The binder covers a surface formed by two helical stretches of the target and the loop between them, with nonpolar side chains interspersed with charged ones. The target is a WXG100 family type VII secretion target from Haloechinothrix aidingensis.

Target sequence: MADMHIDTDSVSSVAGQVEKIADAMPEALSGAVDEVDAVMSGNGWSDLAGELRRGLSDFVESYDLLTRQVTGFGEDLRACVASWNETESAHAEVFARYGEDL

The starting design is a 79-residue minibinder that meets this surface mainly through its first helix, with help from its second.

Starting sequence: HRVRRVVRVGDLTLTLTYEYDDDDRSVDVVAVVSGSIDDLDALRRVVAIFILTYLFARSRRRGDREMAEKALEAIDALA

Predicted structure:
Amino acid sequence: MADMHIDTDSVSSVAGQVEKIADAMPEALSGAVDEVDAVMSGNGWSDLAGELRRGLSDFVESYDLLTRQVTGFGEDLRACVASWNETESAHAEVFARYGEDL
Amino acid sequence: HRVRRVVRVGDLTLTLTYEYDDDDRSVDVVAVVSGSIDDLDALRRVVAIFILTYLFARSRRRGDREMAEKALEAIDALA
């Protein structure tokens, strides 16, 4: 029976990247909203302002939910690594105690 | 109609796929970001394109042709 192998260093690295993304998402949203507002809005336009604001508000709501999901994913990856490390420690302890080769 | 666009922003690749039907104003959109985040300012530009894509789809569903056209023009300007 083949052993399952998980590269926990690689998973930890991805978790760190996910956390960095989650931390950057609120500022990225704020900057992106400003950029969209500038591109869509020009001097003298007025009839689209209300629809733009309503659409941005709707997007911001969904984006905030996504931000929480990305944060949760990073936490889940950290939990997976911790669980795997406990399993590996249990296997190593059995190995050392009985000298078995699993 | 089905449209697929690939946009590069720094080291990120944004793949946009949207499908819409003029008869019932339905719109389906899939947006995928891939790559490494080495420049967090690139993330901001990708989010701006996401906002514009959302506005395009929302405007199509509501029958707001003017807003939909402006959103699409803005995507082209940023991409």

All structures and binding effects described here come from computation, not from measurement. Each round makes one or more swaps in the parent sequence, meaning the best design so far.

## Round 1: V47T

Binder V47 rests against target L29, A32 and Y63. What happens when V47T replaces one of its methyl groups with a hydroxyl?

Result: The modelled interface holds steady, and the parent sequence stays. T47 keeps target A32 and Y63 but loses L29. Threonine's similar branched shape probably makes it an adequate substitute.

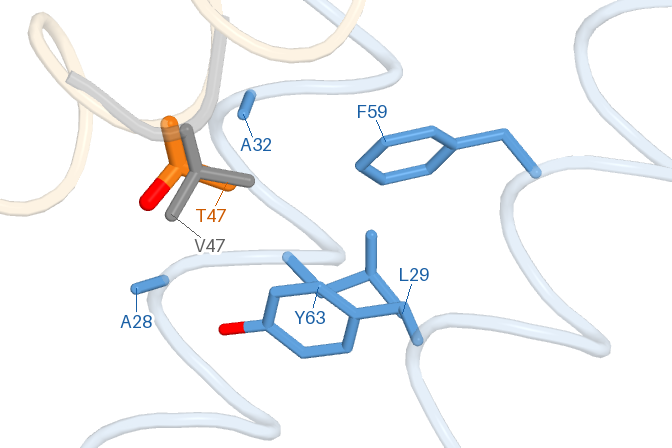
V47T, with the old side chain in gray, the new one in orange, and target A28, L29, A32, F59 and Y63 in blue. Only one of the repeated predictions is pictured each time, with dashes for its possible hydrogen bonds; only those that persist from model to model count as bonds in the text.

## Round 2: L43V

In the first helix, binder L43 lies against target A28. How does the shorter side chain of L43V fare?

Result: There is little change in the modelled interface, and the swap is dropped. V43 only grazes target A28, which suggests that leucine's contact contributes little.

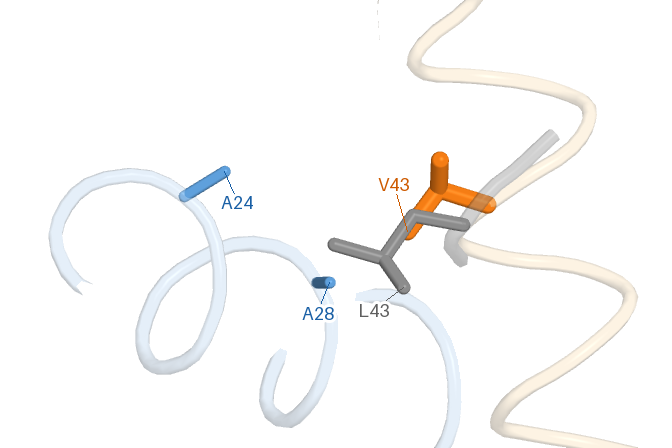
L43V beside target A24 and A28.

## Round 3: R44K/M67F

Binder R44 touches target G31 and A32 and forms a salt bridge with E35. In the second helix, binder M67 meets target L48, E51 and L52. What does R44K/M67F do?

Result: The modelled interface is about the same, so neither swap is kept. K44 touches target E27, A28 and G31 without the salt bridge, while F67 adds target M40 and W45. A loss and a gain may cancel, or both may be minor.

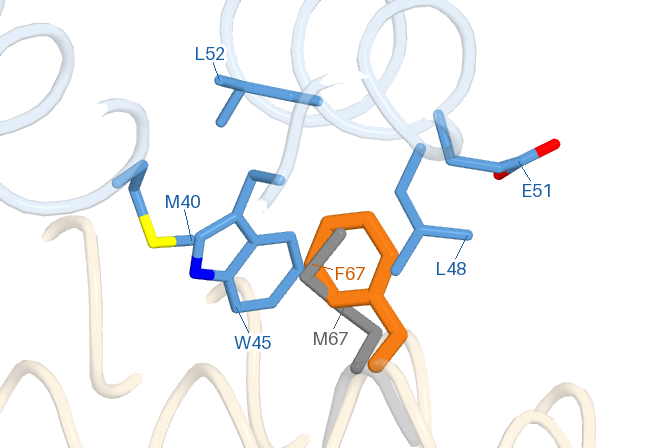
M67F with target M40, W45, L48, E51 and L52.

## Round 4: E66Q

Binder E66, in the second helix, leans on target L48. Does removing its charge with E66Q matter?

Result: The modelled interface neither improves nor deteriorates appreciably, and the parent sequence stands. Q66 merely brushes target W45 and L48, so the glutamate appears dispensable.

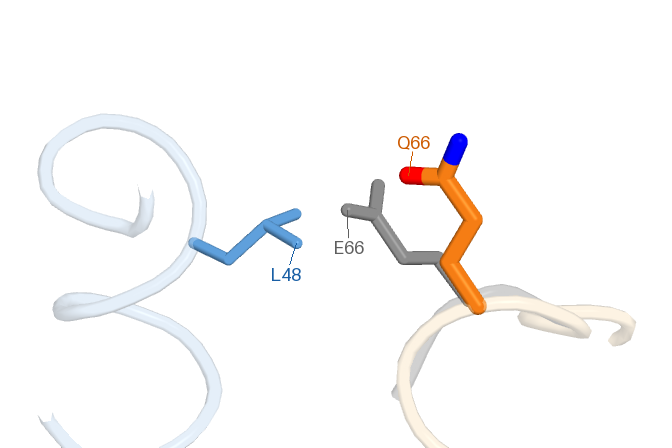
E66Q next to target L48.

## Round 5: R58F/E66D

Binder R58, in the first helix, forms salt bridges with target E51 and D58 and touches G55 and the like-charged R54. Binder E66 contacts target L48. What follows from R58F/E66D?

Result: The modelled interface deteriorates, and both swaps are discarded. F58 touches target E51 and L52, D66 has no lasting contact, and binder R45 loses its bridge to target E35. Lost charge pairing is a plausible cause, though this round does not separate the swaps.

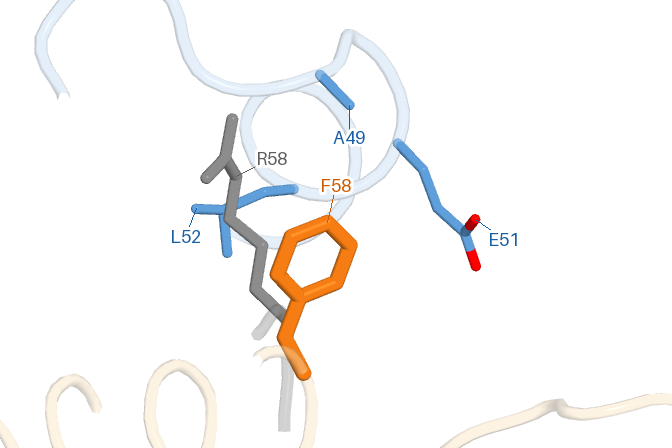
R58F with target A49, E51 and L52, the old binder overlaid on the new pose.

## Round 6: Y54L/R58K

Binder Y54 lies across target G55, D58 and F59, one helical turn from binder R58 and its salt bridges. Y54L/R58K removes the ring and retains the positive charge. How does it turn out?

Result: This pair makes the modelled interface deteriorate and is left behind. L54 scarcely reaches target L52, and K58 rests on that leucine without forming salt bridges. Lysine may be unable to span the two acids as arginine's broad tip does, but losing tyrosine could also be responsible.

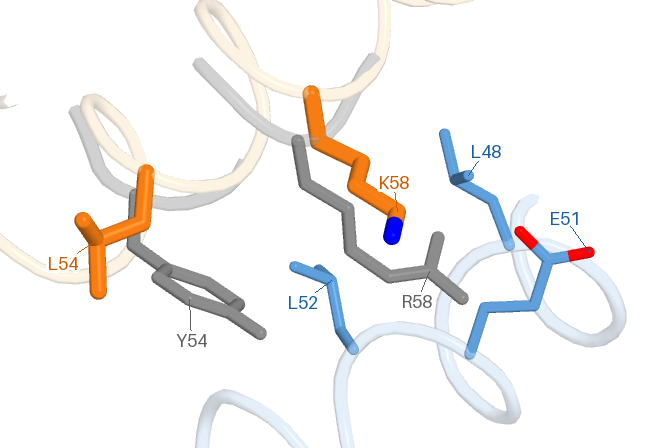
Y54L/R58K with target L48, E51 and L52, the old binder overlaid on the new pose.

## Round 7: I51F/K70W

Binder I51 sits among target A32, V33, V36 and F59, while binder K70, in the second helix, skims target L48. What comes of adding two aromatic side chains with I51F/K70W?

Result: The modelled interface deteriorates sharply, and the parent sequence is retained. No reliable pose emerges, so there are no new contacts to interpret. Phenylalanine might overcrowd isoleucine's site, but either swap could be the cause.

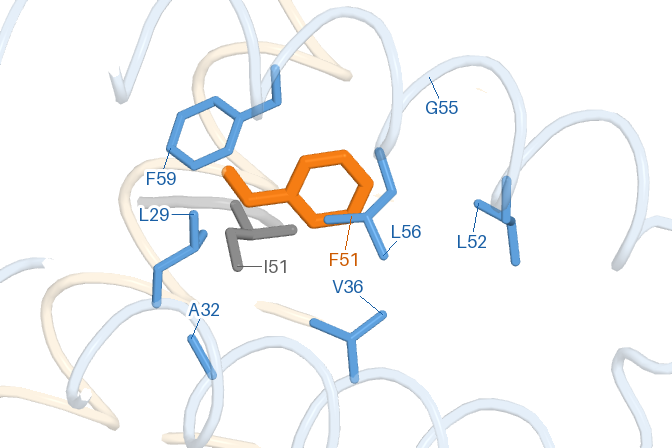
I51F with target L29, A32, V36, L52, G55, L56 and F59.

## Round 8: Y54H/E66R

Binder Y54 covers target G55, D58 and F59, and binder E66 meets target L48. What is the effect of Y54H/E66R, a smaller ring plus a charge reversal?

Result: The modelled interface stays about level, and neither swap carries forward. H54 keeps target F59 and hydrogen-bonds to the backbone of G55. R66 keeps target L48, forms a salt bridge with D47 and hydrogen-bonds to the backbone of G44. These polar bonds may only repay the cost of displacing water.

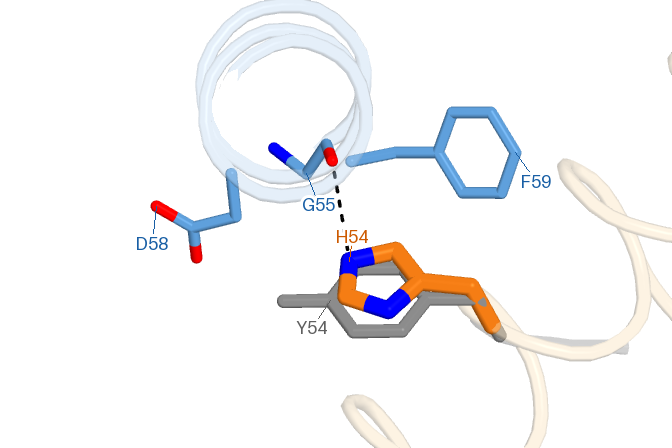
Y54H with target G55, D58 and F59.

## Round 9: F50I

In the first helix, binder F50 touches target F59. What happens when F50I trades its ring for a branched aliphatic side chain?

Result: The modelled interface improves, and F50I joins the parent sequence. I50 still touches target F59, and binder I37 gains a contact with target K20. The smaller side chain may let the helix settle more comfortably, though the contacts do not clearly explain the gain.

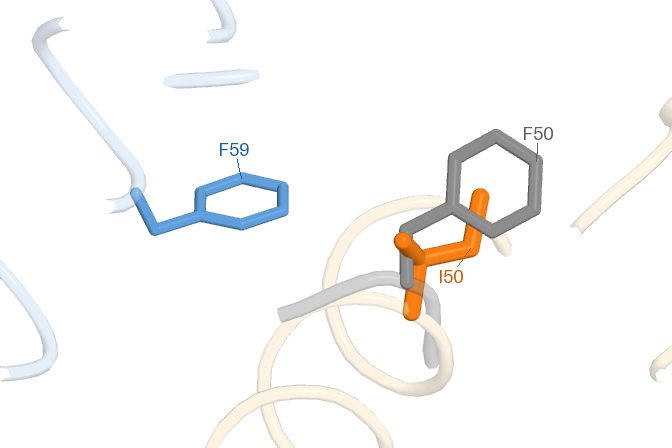
F50I beside target F59.

## Round 10: R58Y

Binder R58 still pairs with target E51 and D58. How does the new parent sequence respond to R58Y?

Result: A large deterioration of the modelled interface rules the swap out. Y58 lies against target L52 with both salt bridges gone, and a distant bridge from binder D38 to target K20 also disappears. Arginine's charge pairing seems to help position the whole binder.

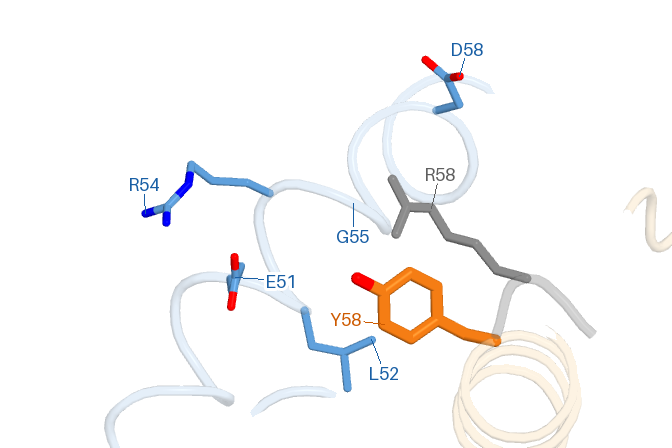
R58Y with target E51, L52, R54, G55 and D58.

## Round 11: R58T

Besides pairing with those acids, binder R58 sits close to the positive target R54. What does a small, neutral side chain do here, as in R58T?

Result: The modelled interface deteriorates, so arginine stays. T58 touches target L52, the pose shifts, and the binder's I37 and D38 lose target K20. Small and aromatic replacements both suffer, which points to the missing salt bridges more than to size.

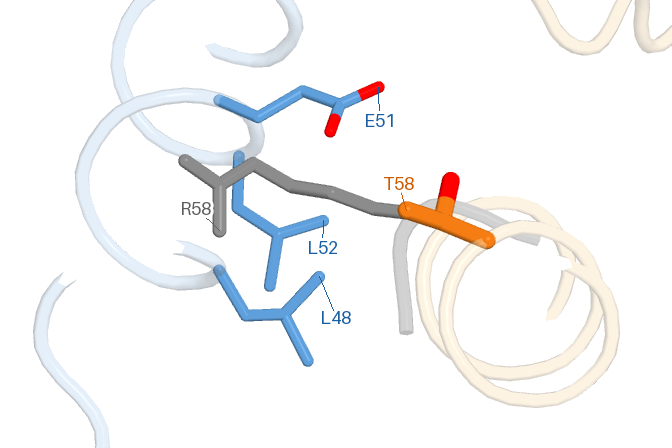
R58T with target L48, E51 and L52, the old binder overlaid on the new pose.

## Round 12: V27I/L43F

Binder V27, in the third strand, has no stable target contact, and binder L43 touches target A28. What does enlarging both with V27I/L43F bring?

Result: With this pair the modelled interface improves, and both swaps enter the parent sequence alongside F50I. F43 spreads over target A24, M25 and A28, while I27 still makes no lasting contact. Wider nonpolar coverage is a plausible reason, but neither swap is tested alone, so the credit belongs to the pair.

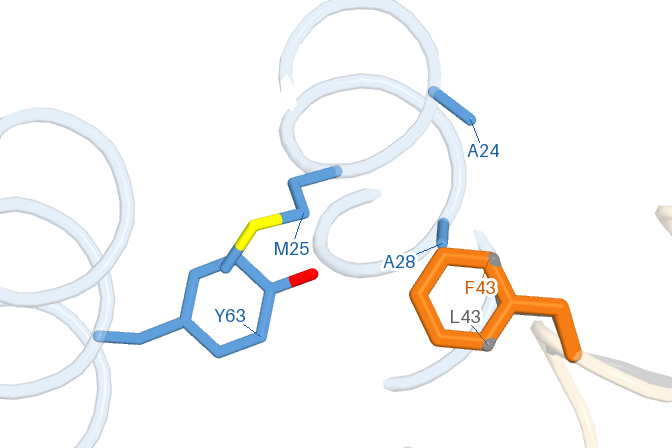
L43F with target A24, M25, A28 and Y63.

## Round 13: V47T

Binder V47, one turn from the new F43, now touches target A32 and Y63. How does V47T fare in this setting?

Result: The modelled interface is essentially unchanged, and valine remains. T47 keeps both contacts, again suggesting that the site accepts a hydroxyl on a side chain of similar shape.

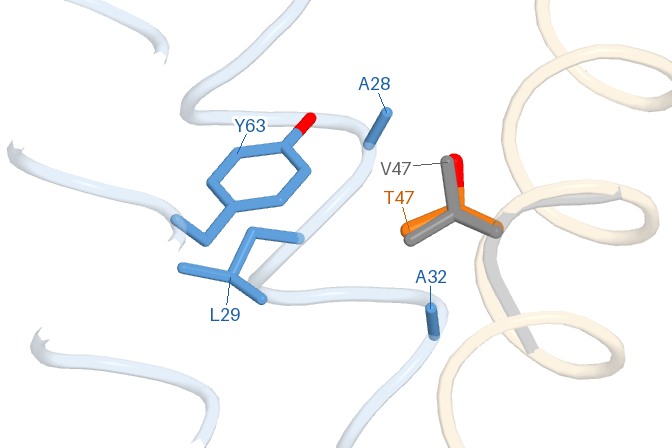
V47T with target A28, L29, A32 and Y63.

## Round 14: M67F

Binder M67 lies against target L48, E51 and L52. What does M67F do by itself?

Result: The swap leaves the modelled interface much as it was and is not adopted. F67 keeps those contacts and adds target M40, while binder E66 loses target L48. The site seems to have room for a ring without rewarding it.

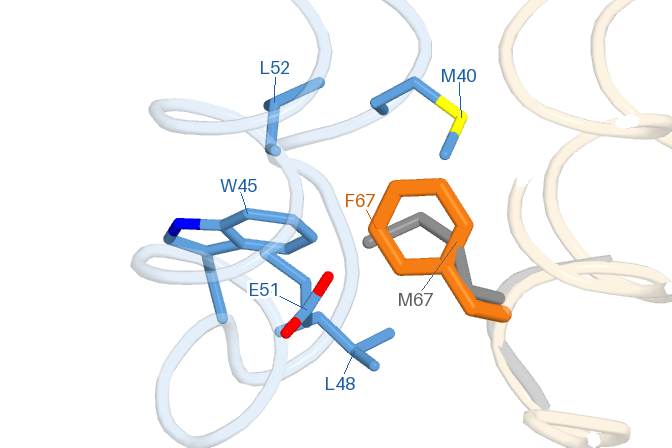
M67F among target M40, W45, L48, E51 and L52.

## Round 15: S26T/M67F

Binder S26, in the third strand, makes no persistent target contact, while binder M67 meets target L48, E51 and L52. What about S26T/M67F together?

Result: Once more the modelled interface holds level, and the parent sequence is unchanged. F67 again adds target M40, and T26 finds no steady partner on the target, so the strand swap appears neutral.

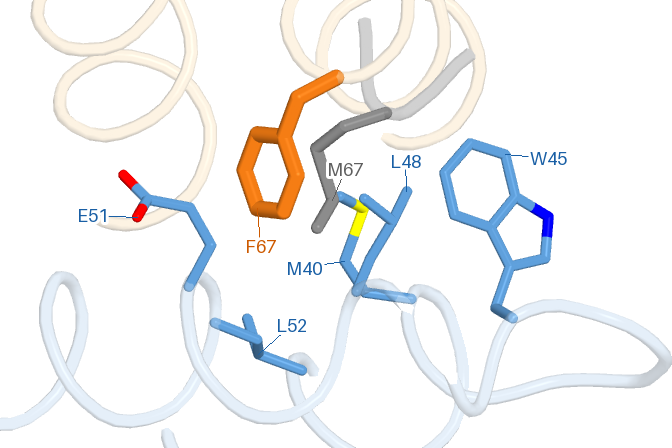
M67F near target M40, W45, L48, E51 and L52.

## Round 16: A77E

Binder A77, in the second helix, has no regular contact with the target. What does the longer, acidic side chain of A77E change?

Result: No real difference appears in the modelled interface, and alanine is kept. E77 reaches target V39, but a nonpolar valine offers its charge no partner, which may be why the contact adds little.

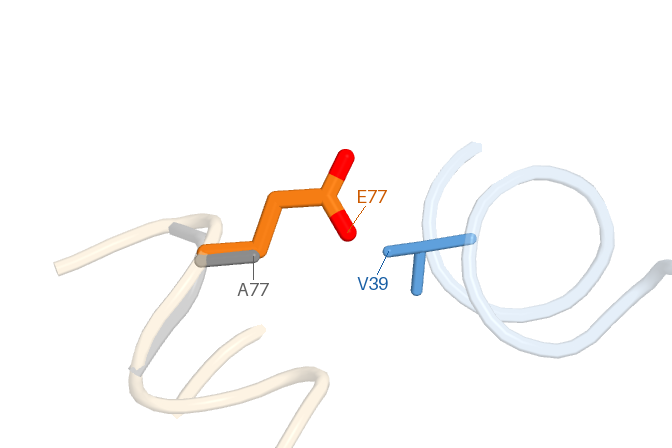
A77E beside target V39.

## What this target wants

The best design is the one from round 12, carrying V27I/L43F/F50I. Its modelled interface improves greatly on the start and is predicted with confidence.

Final sequence: HRVRRVVRVGDLTLTLTYEYDDDDRSIDVVAVVSGSIDDLDAFRRVVAIIILTYLFARSRRRGDREMAEKALEAIDALA

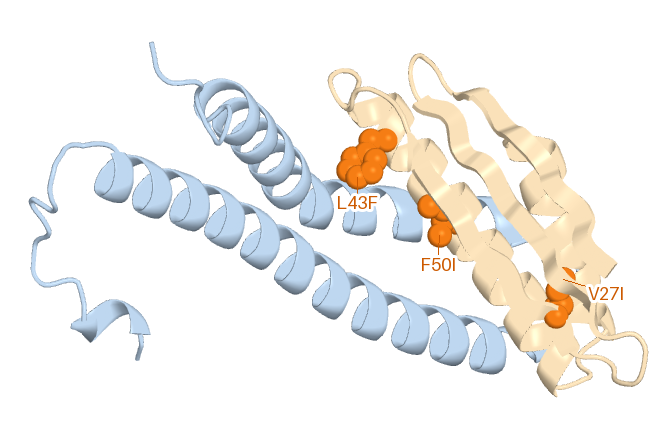
The final complex, with the target in pale blue, the binder in pale orange and the V27I/L43F/F50I side chains as orange spheres.

The predictions favor a largely nonpolar face on the binder's first helix. Binder A48, I51 and L52 cover the target patch around A32 and V36, and binder position 47 accepts valine or threonine. Against target F59, isoleucine is preferred to phenylalanine at binder position 50, while position 54 holds up with tyrosine or, alongside E66R, histidine. Phenylalanine at binder position 43, covering target A24, M25 and A28, is favored together with isoleucine at binder position 27.

Around this face, the favored design pairs opposite charges: binder R44 and R45 with target E35, binder R62 with target E51, and binder D38 with target K20. The clearest predicted need is arginine at binder position 58, bridging target E51 and D58.

The predictions argue against replacing that arginine, since the modelled interface deteriorates in every variant lacking it, and against the bulky pair I51F/K70W. Binder positions 66, 67 and 77 are more tolerant, but the extra contacts made there bring no predicted gain in binding.